The target is the bacterial large ribosomal subunit protein bL17.

Target sequence: MKNRKLGRDSAHRKALLRNLSTSLIVHGRIETTEKKAMELRSVADKLVTLAKRGDLHARREAAKIVFNVVADEKTGQTALQKLFDEVGPKYADRNGGYTRVIKTEMRRGDAAPMAIIEFV

Starting nanobody, numbered sequentially along the chain: QVQLVESGGGLVQPGRSLRLSCAASGYISSISVLAWYRQAPGKQRELVASIFWFGGPEYADSVKGRFTISRDNGKNTVYLQMNSLKPEDTAVYYCNVMDHDYWGQGTQVTVSS

Structure prediction before any mutation:
């Protein structure tokens, strides 16, 4: 039913995934379609792996994905800072599986299945 | 549940302008990604413009410089300003919440001399 053809789908999908991954870091959990949540899981794993390394190169690679936005209004902490200062250390002893996808409501008719993706 | 209602379509001559509106009933997250799609008769639906909360708007090449997507703070409304309309822009235009896959029912735009 939905068709997004005409040559722009990969660029828009990349921008969409950047927005969703940034939101996931800022809020710790987001709701989206199940399909998008599954795609986002691999992006989130890459970001956590970079955050666990924590060196300058890892920060530069993560910055290509995570937008330079404020995550915590009280401290001025950015999303990238939150990724490296909070998320990476939280999972220092874990190898993979940093997020879970939880199916939520089934909408009737032709609607896409929904899910929540969150850090474990 | 969110319902999306498009408006602002119509019949116009080439070179003229239209502004489409998409009003949401219910809550749309400020972090949602909103889009306009269009579908001409016998063709596949295509992405026209997206407005990303982070990184700003994106446009299909065929409409760059002519169309502008915008979001109205506090009114749950997204707009598509369509300038310099061409017959090739004739289509039904749909509003979409990309991250949740909500769709409107569409508004017809016809550009003919």
């Amino acid at each position: 039913m939905k068709n997004r053809k005409l040559g722009r789908d990969s660029a828009h999908r990349k921008a969409l995934l950047r927005n969703l991954s940034t939101s996931l870091i800022v809020h710790g959990r987001i709701e989206t379609t199940e399909k998008k949540a599954m795609e986002l899981r691999s992006v989130a794993d890459k970001l956590v792996t970079l955050a666990k390394r924590g060196d300058l190169h890892a920060r530069r690679e993560a910055a290509k994905i995570v937008f330079n936005v404020v995550a915590d209004e009280k401290t001025g902490q950015t999303a990238l800072q939150k990724l490296f200062d909070e998320v990476g250390p939280k999972y220092a002893d874990r190898n993979g599986g940093y997020t879970r996808v939880i199916k939520t409501e089934m909408r009737r008719g032709d609607a896409a299945p929904m899910a929540i993706i969150e850090f474990v | 549940q969110v319902q999306l209602v498009e408006s602002g379509g119509g019949l116009v001559q080439p070179g003229r302008s239209l502004r489409l509106s998409c009003a949401a009933s219910g809550y749309i997250s400020s972090i949602s990604v909103l889009a306009w799609y269009r579908q001409a008769p016998g063709k596949q639906r295509e992405l026209v413009a997206s407005i990303f909360w982070f990184g700003g708007p994106e446009y299909a090449d065929s409409v760059k410089g002519r169309f502008t997507i915008s979001r109205d703070n506090g009114k749950n409304t997204v707009y598509l300003q369509m300038n310099s309309l061409k017959p090739e822009d004739t289509a039904v235009y749909y509003c979409n919440v990309m991250d949740h896959d909500y769709w409107g029912q569409g508004t017809q735009v016809t550009v003919s001399s």

All structures and binding effects described here come from computational prediction, not measurement.

## Mutant 1: Gly55 to Arg

Gly55, in the nanobody's CDR2, only grazes the target's Phe67. With arginine here, the mutant is expected to be a much weaker binder, and the starting design remains the incumbent. No reliable pose emerges, so any explanation is tentative: the loop may need glycine's flexibility or small size.

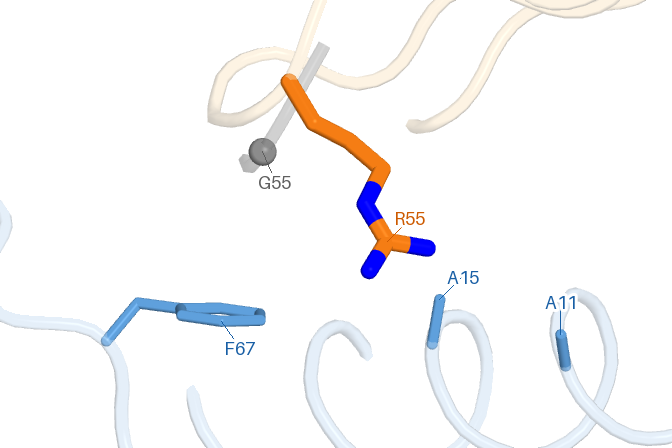
Gly55 to Arg near the target's Ala11, Ala15 and Phe67, with the old side chain gray, the new one orange and target residues blue. Only one of the repeated predictions is pictured each time, with dashes for its possible hydrogen bonds; some don't hold up in repeat predictions, and the text doesn't count them.

## Mutant 2: Ser32 to Leu

Ser32, in CDR1, makes no consistent contact with the target. Leucine is predicted to strengthen binding greatly, and this mutant becomes the incumbent. Leu32 rests against the target's helical residues Asn19, Leu20 and Ser23. Covering this patch with a hydrophobic side chain probably outweighs the loss of a backbone hydrogen bond from the binder's Trp53 to Asn19.

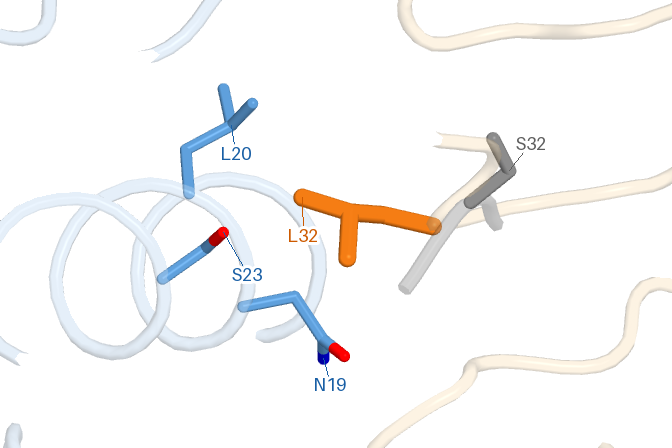
Ser32 to Leu beside the target's Asn19, Leu20 and Ser23.

## Mutant 3: His100 to Phe

In CDR3, His100 touches the target's Met114 and makes a backbone hydrogen bond to Arg107. Phenylalanine comes out behind in the prediction and is dropped. It keeps both interactions and adds contacts with the target's Glu31 and Thr32, but the binder's Asp101 loses touch with target Ala112. The larger, nonpolar ring may unsettle its neighbor.

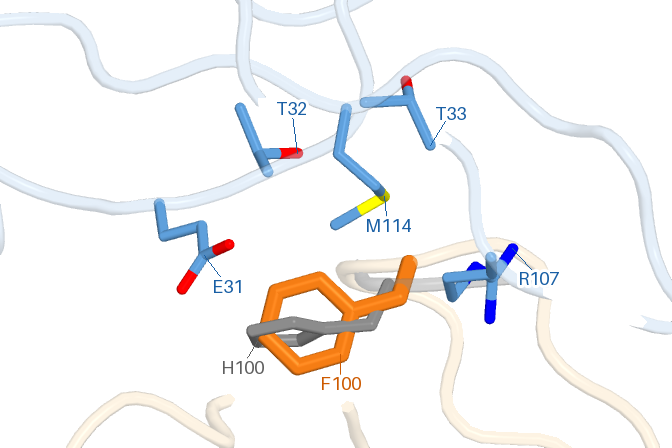
His100 to Phe among the target's Glu31, Thr32, Thr33, Arg107 and Met114.

## Mutant 4: Ser50 to Arg

Ser50 of CDR2 lies against the target's His12 and hydrogen-bonds to it. The mutation is computed to be unfavorable, so serine stays. Arginine preserves both interactions, but the pose shifts: the binder's Leu47 leaves His12, while its Gln1 meets target Arg107. The long side chain seems to fit only by moving the nanobody.

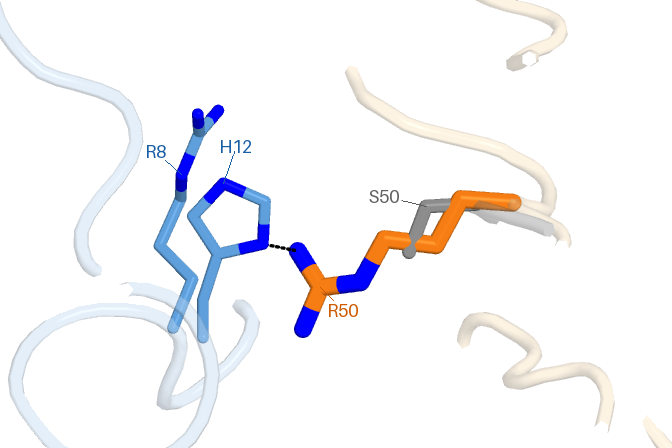
Ser50 to Arg near the target's Arg8 and His12.

## Mutant 5: Phe52 to Leu

The CDR2 residue Phe52 spreads across the target's His12, Ala15, Leu16 and Asn19. Leucine is expected to reduce affinity sharply and is not kept. It reaches Ala15 and Asn19 but misses His12 and Leu16, suggesting that spanning this helix face takes a broad ring as well as hydrophobicity.

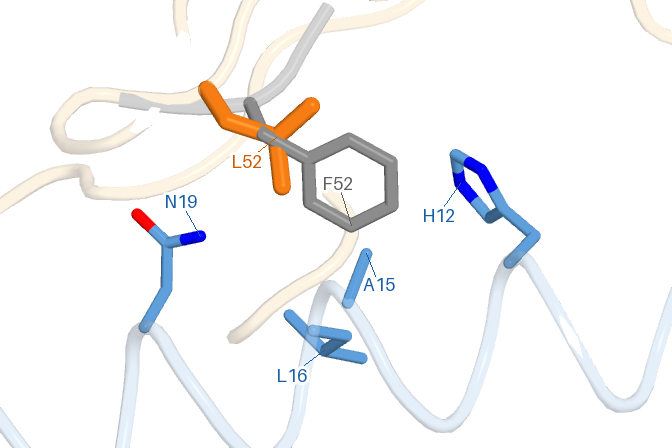
Phe52 to Leu against the target's His12, Ala15, Leu16 and Asn19.

## Mutant 6: Leu32 to Trp

The incumbent's Leu32 covers the target's Asn19, Leu20 and Ser23. Tryptophan is predicted to weaken binding, and leucine is retained. The indole trades Asn19 for the target's His27. The binder's Trp53 regains its backbone bond to Asn19, while its Ser50 fits less closely against target His12. A medium-sized side chain apparently suits this patch better.

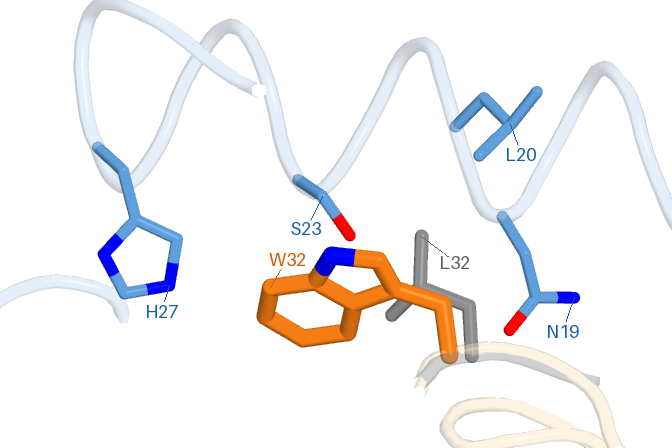
Leu32 to Trp beside the target's Asn19, Leu20, Ser23 and His27.

## Mutant 7: Trp53 to Arg

Despite its size, Trp53 in the incumbent's CDR2 only brushes the target's Asn19. The arginine mutant is expected to be a stronger binder and takes over as incumbent, carrying Leu32 with it. The backbone hydrogen bond to Asn19 returns, although the binder's Ser50 loosens against target His12. A flexible side chain may let the loop settle more easily than a bulky indole does.

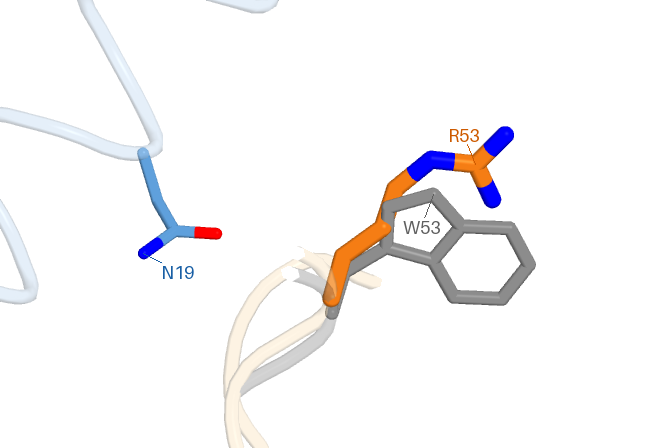
Trp53 to Arg next to the target's Asn19.

## Mutant 8: Phe54 to Tyr

Phe54, in CDR2, nestles among the target's Asn19, Thr22, Phe67 and Val69, and makes a backbone hydrogen bond to Asn19. Predicted binding is about the same with tyrosine, so the incumbent stands. All these contacts survive. The ring presumably does the work, with the hydroxyl tolerated but adding nothing evident.

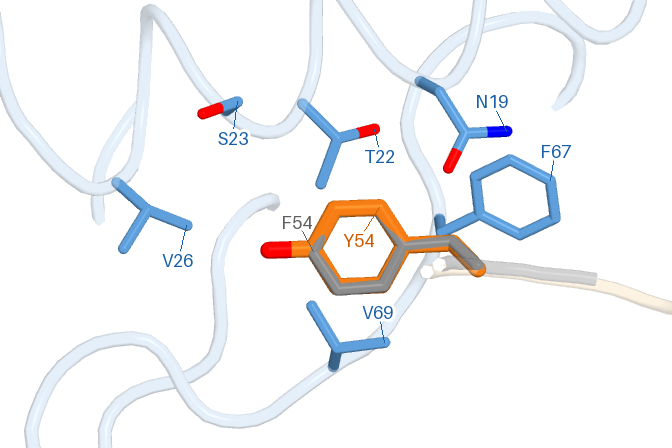
Phe54 to Tyr among the target's Asn19, Thr22, Ser23, Val26, Phe67 and Val69.

## Mutant 9: His100 to Thr

In the current incumbent, His100 hydrogen-bonds to the backbone of the target's Glu31, alongside its interactions with Arg107 and Met114. The prediction puts threonine behind, and histidine stays. Only the Met114 contact remains, and the binder's Asp101 again loses target Ala112. Histidine may offer a combination of reach and polarity that neither threonine nor phenylalanine matches.

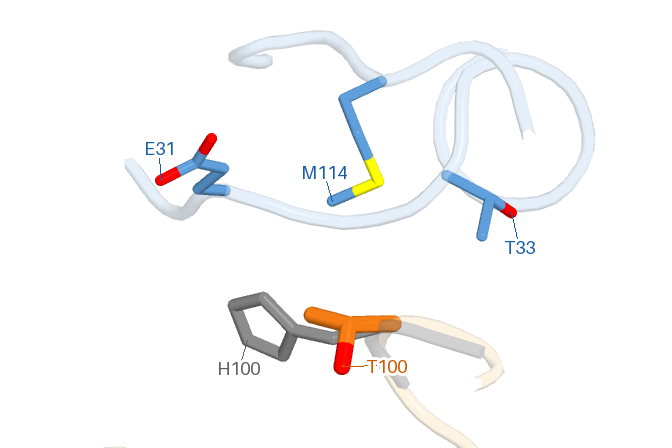
His100 to Thr near the target's Glu31, Thr33 and Met114.

## Mutant 10: Phe54 to Thr

This mutation replaces the ring that links the target's Asn19 and Thr22 with its loop residues Phe67 and Val69. It is computed to be highly unfavorable and is discarded. The mutant cannot be placed on the target with confidence, but threonine is plausibly too short and polar to fill this partly hydrophobic site.

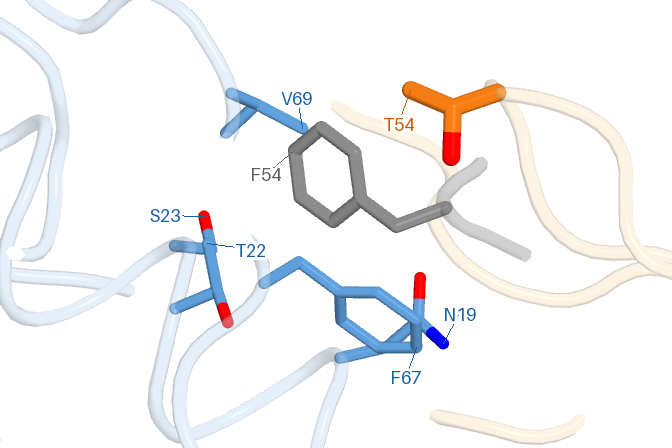
Phe54 to Thr, laid onto the incumbent's pose, with the target's Asn19, Thr22, Ser23, Phe67 and Val69.

## Mutant 11: Phe52 to Gln

Here a polar amide replaces the ring lying over the target's His12, Ala15, Leu16 and Asn19. A much weaker binder is expected, so Phe52 remains. Like leucine, glutamine holds only Ala15 and Asn19. The binder's Val33, Phe54 and Met98 pick up contacts with the target's Asn19, Ser23 and Leu16, respectively, but these apparently cannot replace the ring.

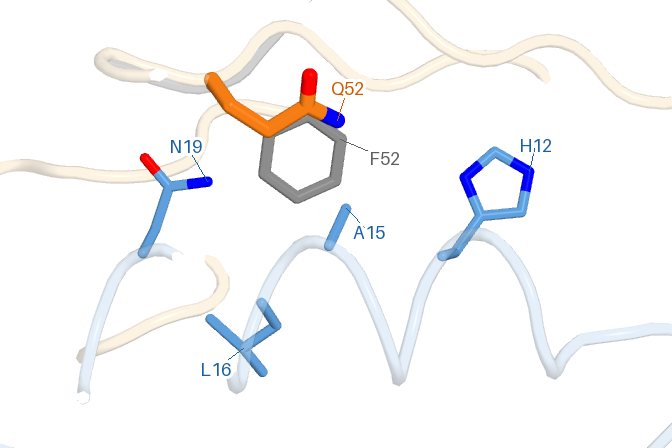
Phe52 to Gln against the target's His12, Ala15, Leu16 and Asn19.

## Mutant 12: Met98 to Glu

Met98, in CDR3, leans on the target's His12 and makes a backbone hydrogen bond to Lys36. Glutamate is expected to enhance affinity, and it joins Leu32 and Arg53 in the new incumbent. It keeps both interactions and adds a hydrogen bond to His12.

Nearby, the binder's Glu58 gains a hydrogen bond to His12 as Ser50 loses one. The binder's Leu32 picks up target Asn19, and Val33 lets go of target Leu16. The likely benefit is a better polar partner for His12, perhaps helped by placing negative charge near a basic surface.

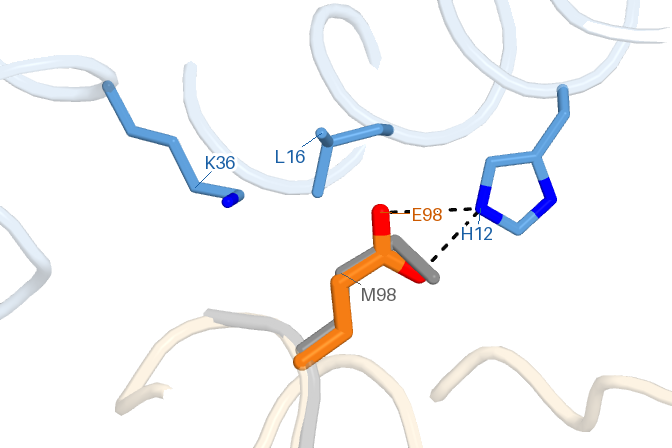
Met98 to Glu near the target's His12, Leu16 and Lys36.

## Mutant 13: Arg53 to Met

The binder's Arg53 engages the target through a backbone hydrogen bond to Asn19. Methionine leaves predicted affinity essentially unchanged and is not adopted. That bond persists, though the binder's Asp101 loses one to the backbone of target Ala112. The tie suggests that arginine's charge matters little here.

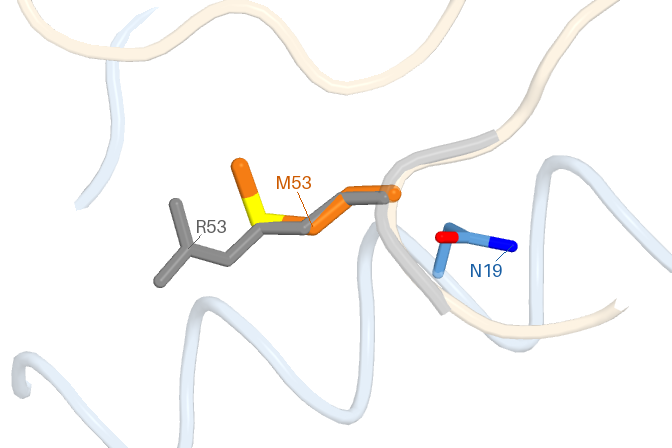
Arg53 to Met next to the target's Asn19.

## Mutant 14: Phe54 to Leu

The binder's Phe54 now touches the target's Ser23 as well as Asn19, Thr22, Phe67 and Val69. With leucine, binding is predicted to weaken, and the incumbent holds. Leucine keeps the backbone bond to Asn19 and every contact except Ser23. It probably fills the site better than threonine, but less fully than an aromatic ring.

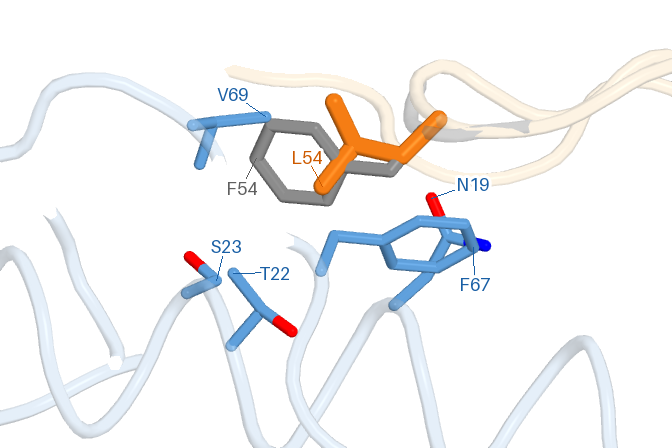
Phe54 to Leu among the target's Asn19, Thr22, Ser23, Phe67 and Val69.

## Mutant 15: Tyr102 to Leu

Tyr102, in CDR3, lies against the target's Arg107. The leucine mutant comes out roughly level in the prediction, so tyrosine stays. Leucine finds no lasting contact, the binder's His100 and Asp101 lose their backbone bonds to Arg107, and Asp101 loses its hydrogen bond to target Ala112. The contacts do not explain why these losses cost so little.

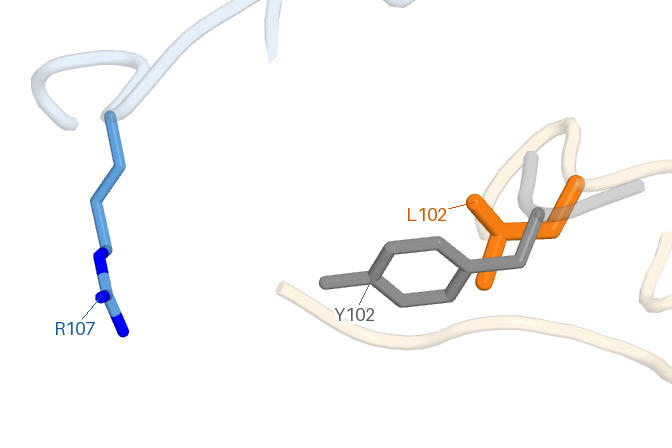
Tyr102 to Leu beside the target's Arg107.

## Mutant 16: Phe52 to Ile

Isoleucine puts a branched side chain in place of the ring spanning the target's His12, Ala15, Leu16 and Asn19. It is predicted to weaken binding severely and is set aside. There is no trustworthy pose to inspect, but the result fits the idea that this surface needs a broad, flat partner.

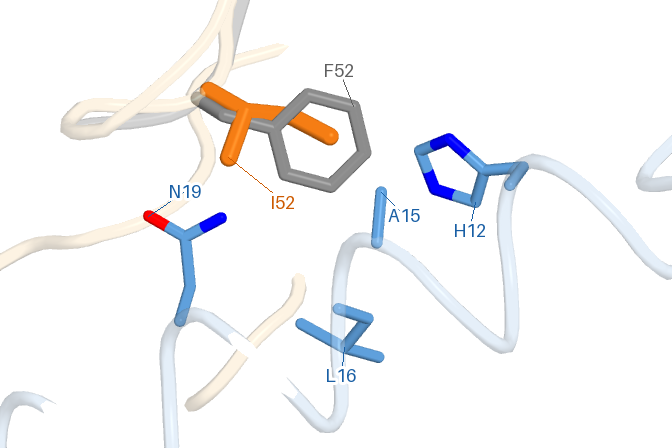
Phe52 to Ile with the target's His12, Ala15, Leu16 and Asn19.

## What this target wants

The best design is mutant 12, which combines Ser32 to Leu, Trp53 to Arg and Met98 to Glu. Its interface is modelled with confidence, and it is expected to bind much more strongly than the starting nanobody.

Final sequence: QVQLVESGGGLVQPGRSLRLSCAASGYISSILVLAWYRQAPGKQRELVASIFRFGGPEYADSVKGRFTISRDNGKNTVYLQMNSLKPEDTAVYYCNVEDHDYWGQGTQVTVSS

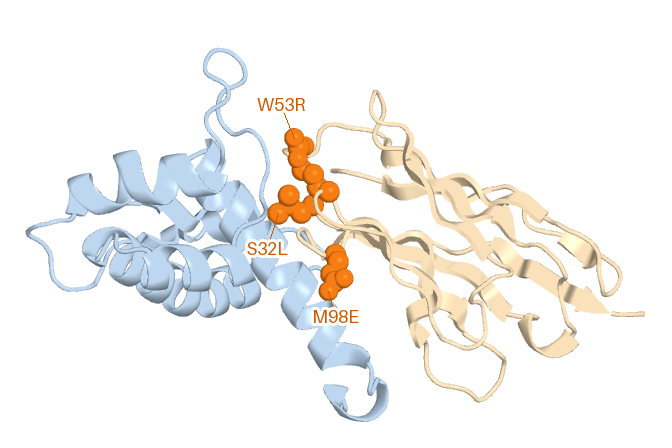
The final complex, with the target pale blue, the binder pale orange and side chains that differ from the start as orange spheres.

The predictions favor two aromatic anchors in CDR2: Phe52 across the target helix from His12 to Asn19, and phenylalanine or tyrosine at binder position 54, reaching the target's Phe67 and Val69. The largest predicted gain comes from a medium-sized hydrophobe, leucine, at binder position 32, against the target's Asn19, Leu20 and Ser23.

Around these, the predictions favor a flexible side chain at binder position 53, glutamate at 98 to hydrogen-bond with the target's His12, and histidine at 100 near the target's Glu31 and Met114. The binder's Asp99, never mutated, adds backbone hydrogen bonds with the target's Thr32 and Thr33, while binder position 102 accepts either tyrosine or leucine.

The changes to avoid, by these predictions, are removing either aromatic anchor, replacing the binder's Gly55 or Ser50 with arginine, enlarging Leu32 to tryptophan, and exchanging His100 for phenylalanine or threonine.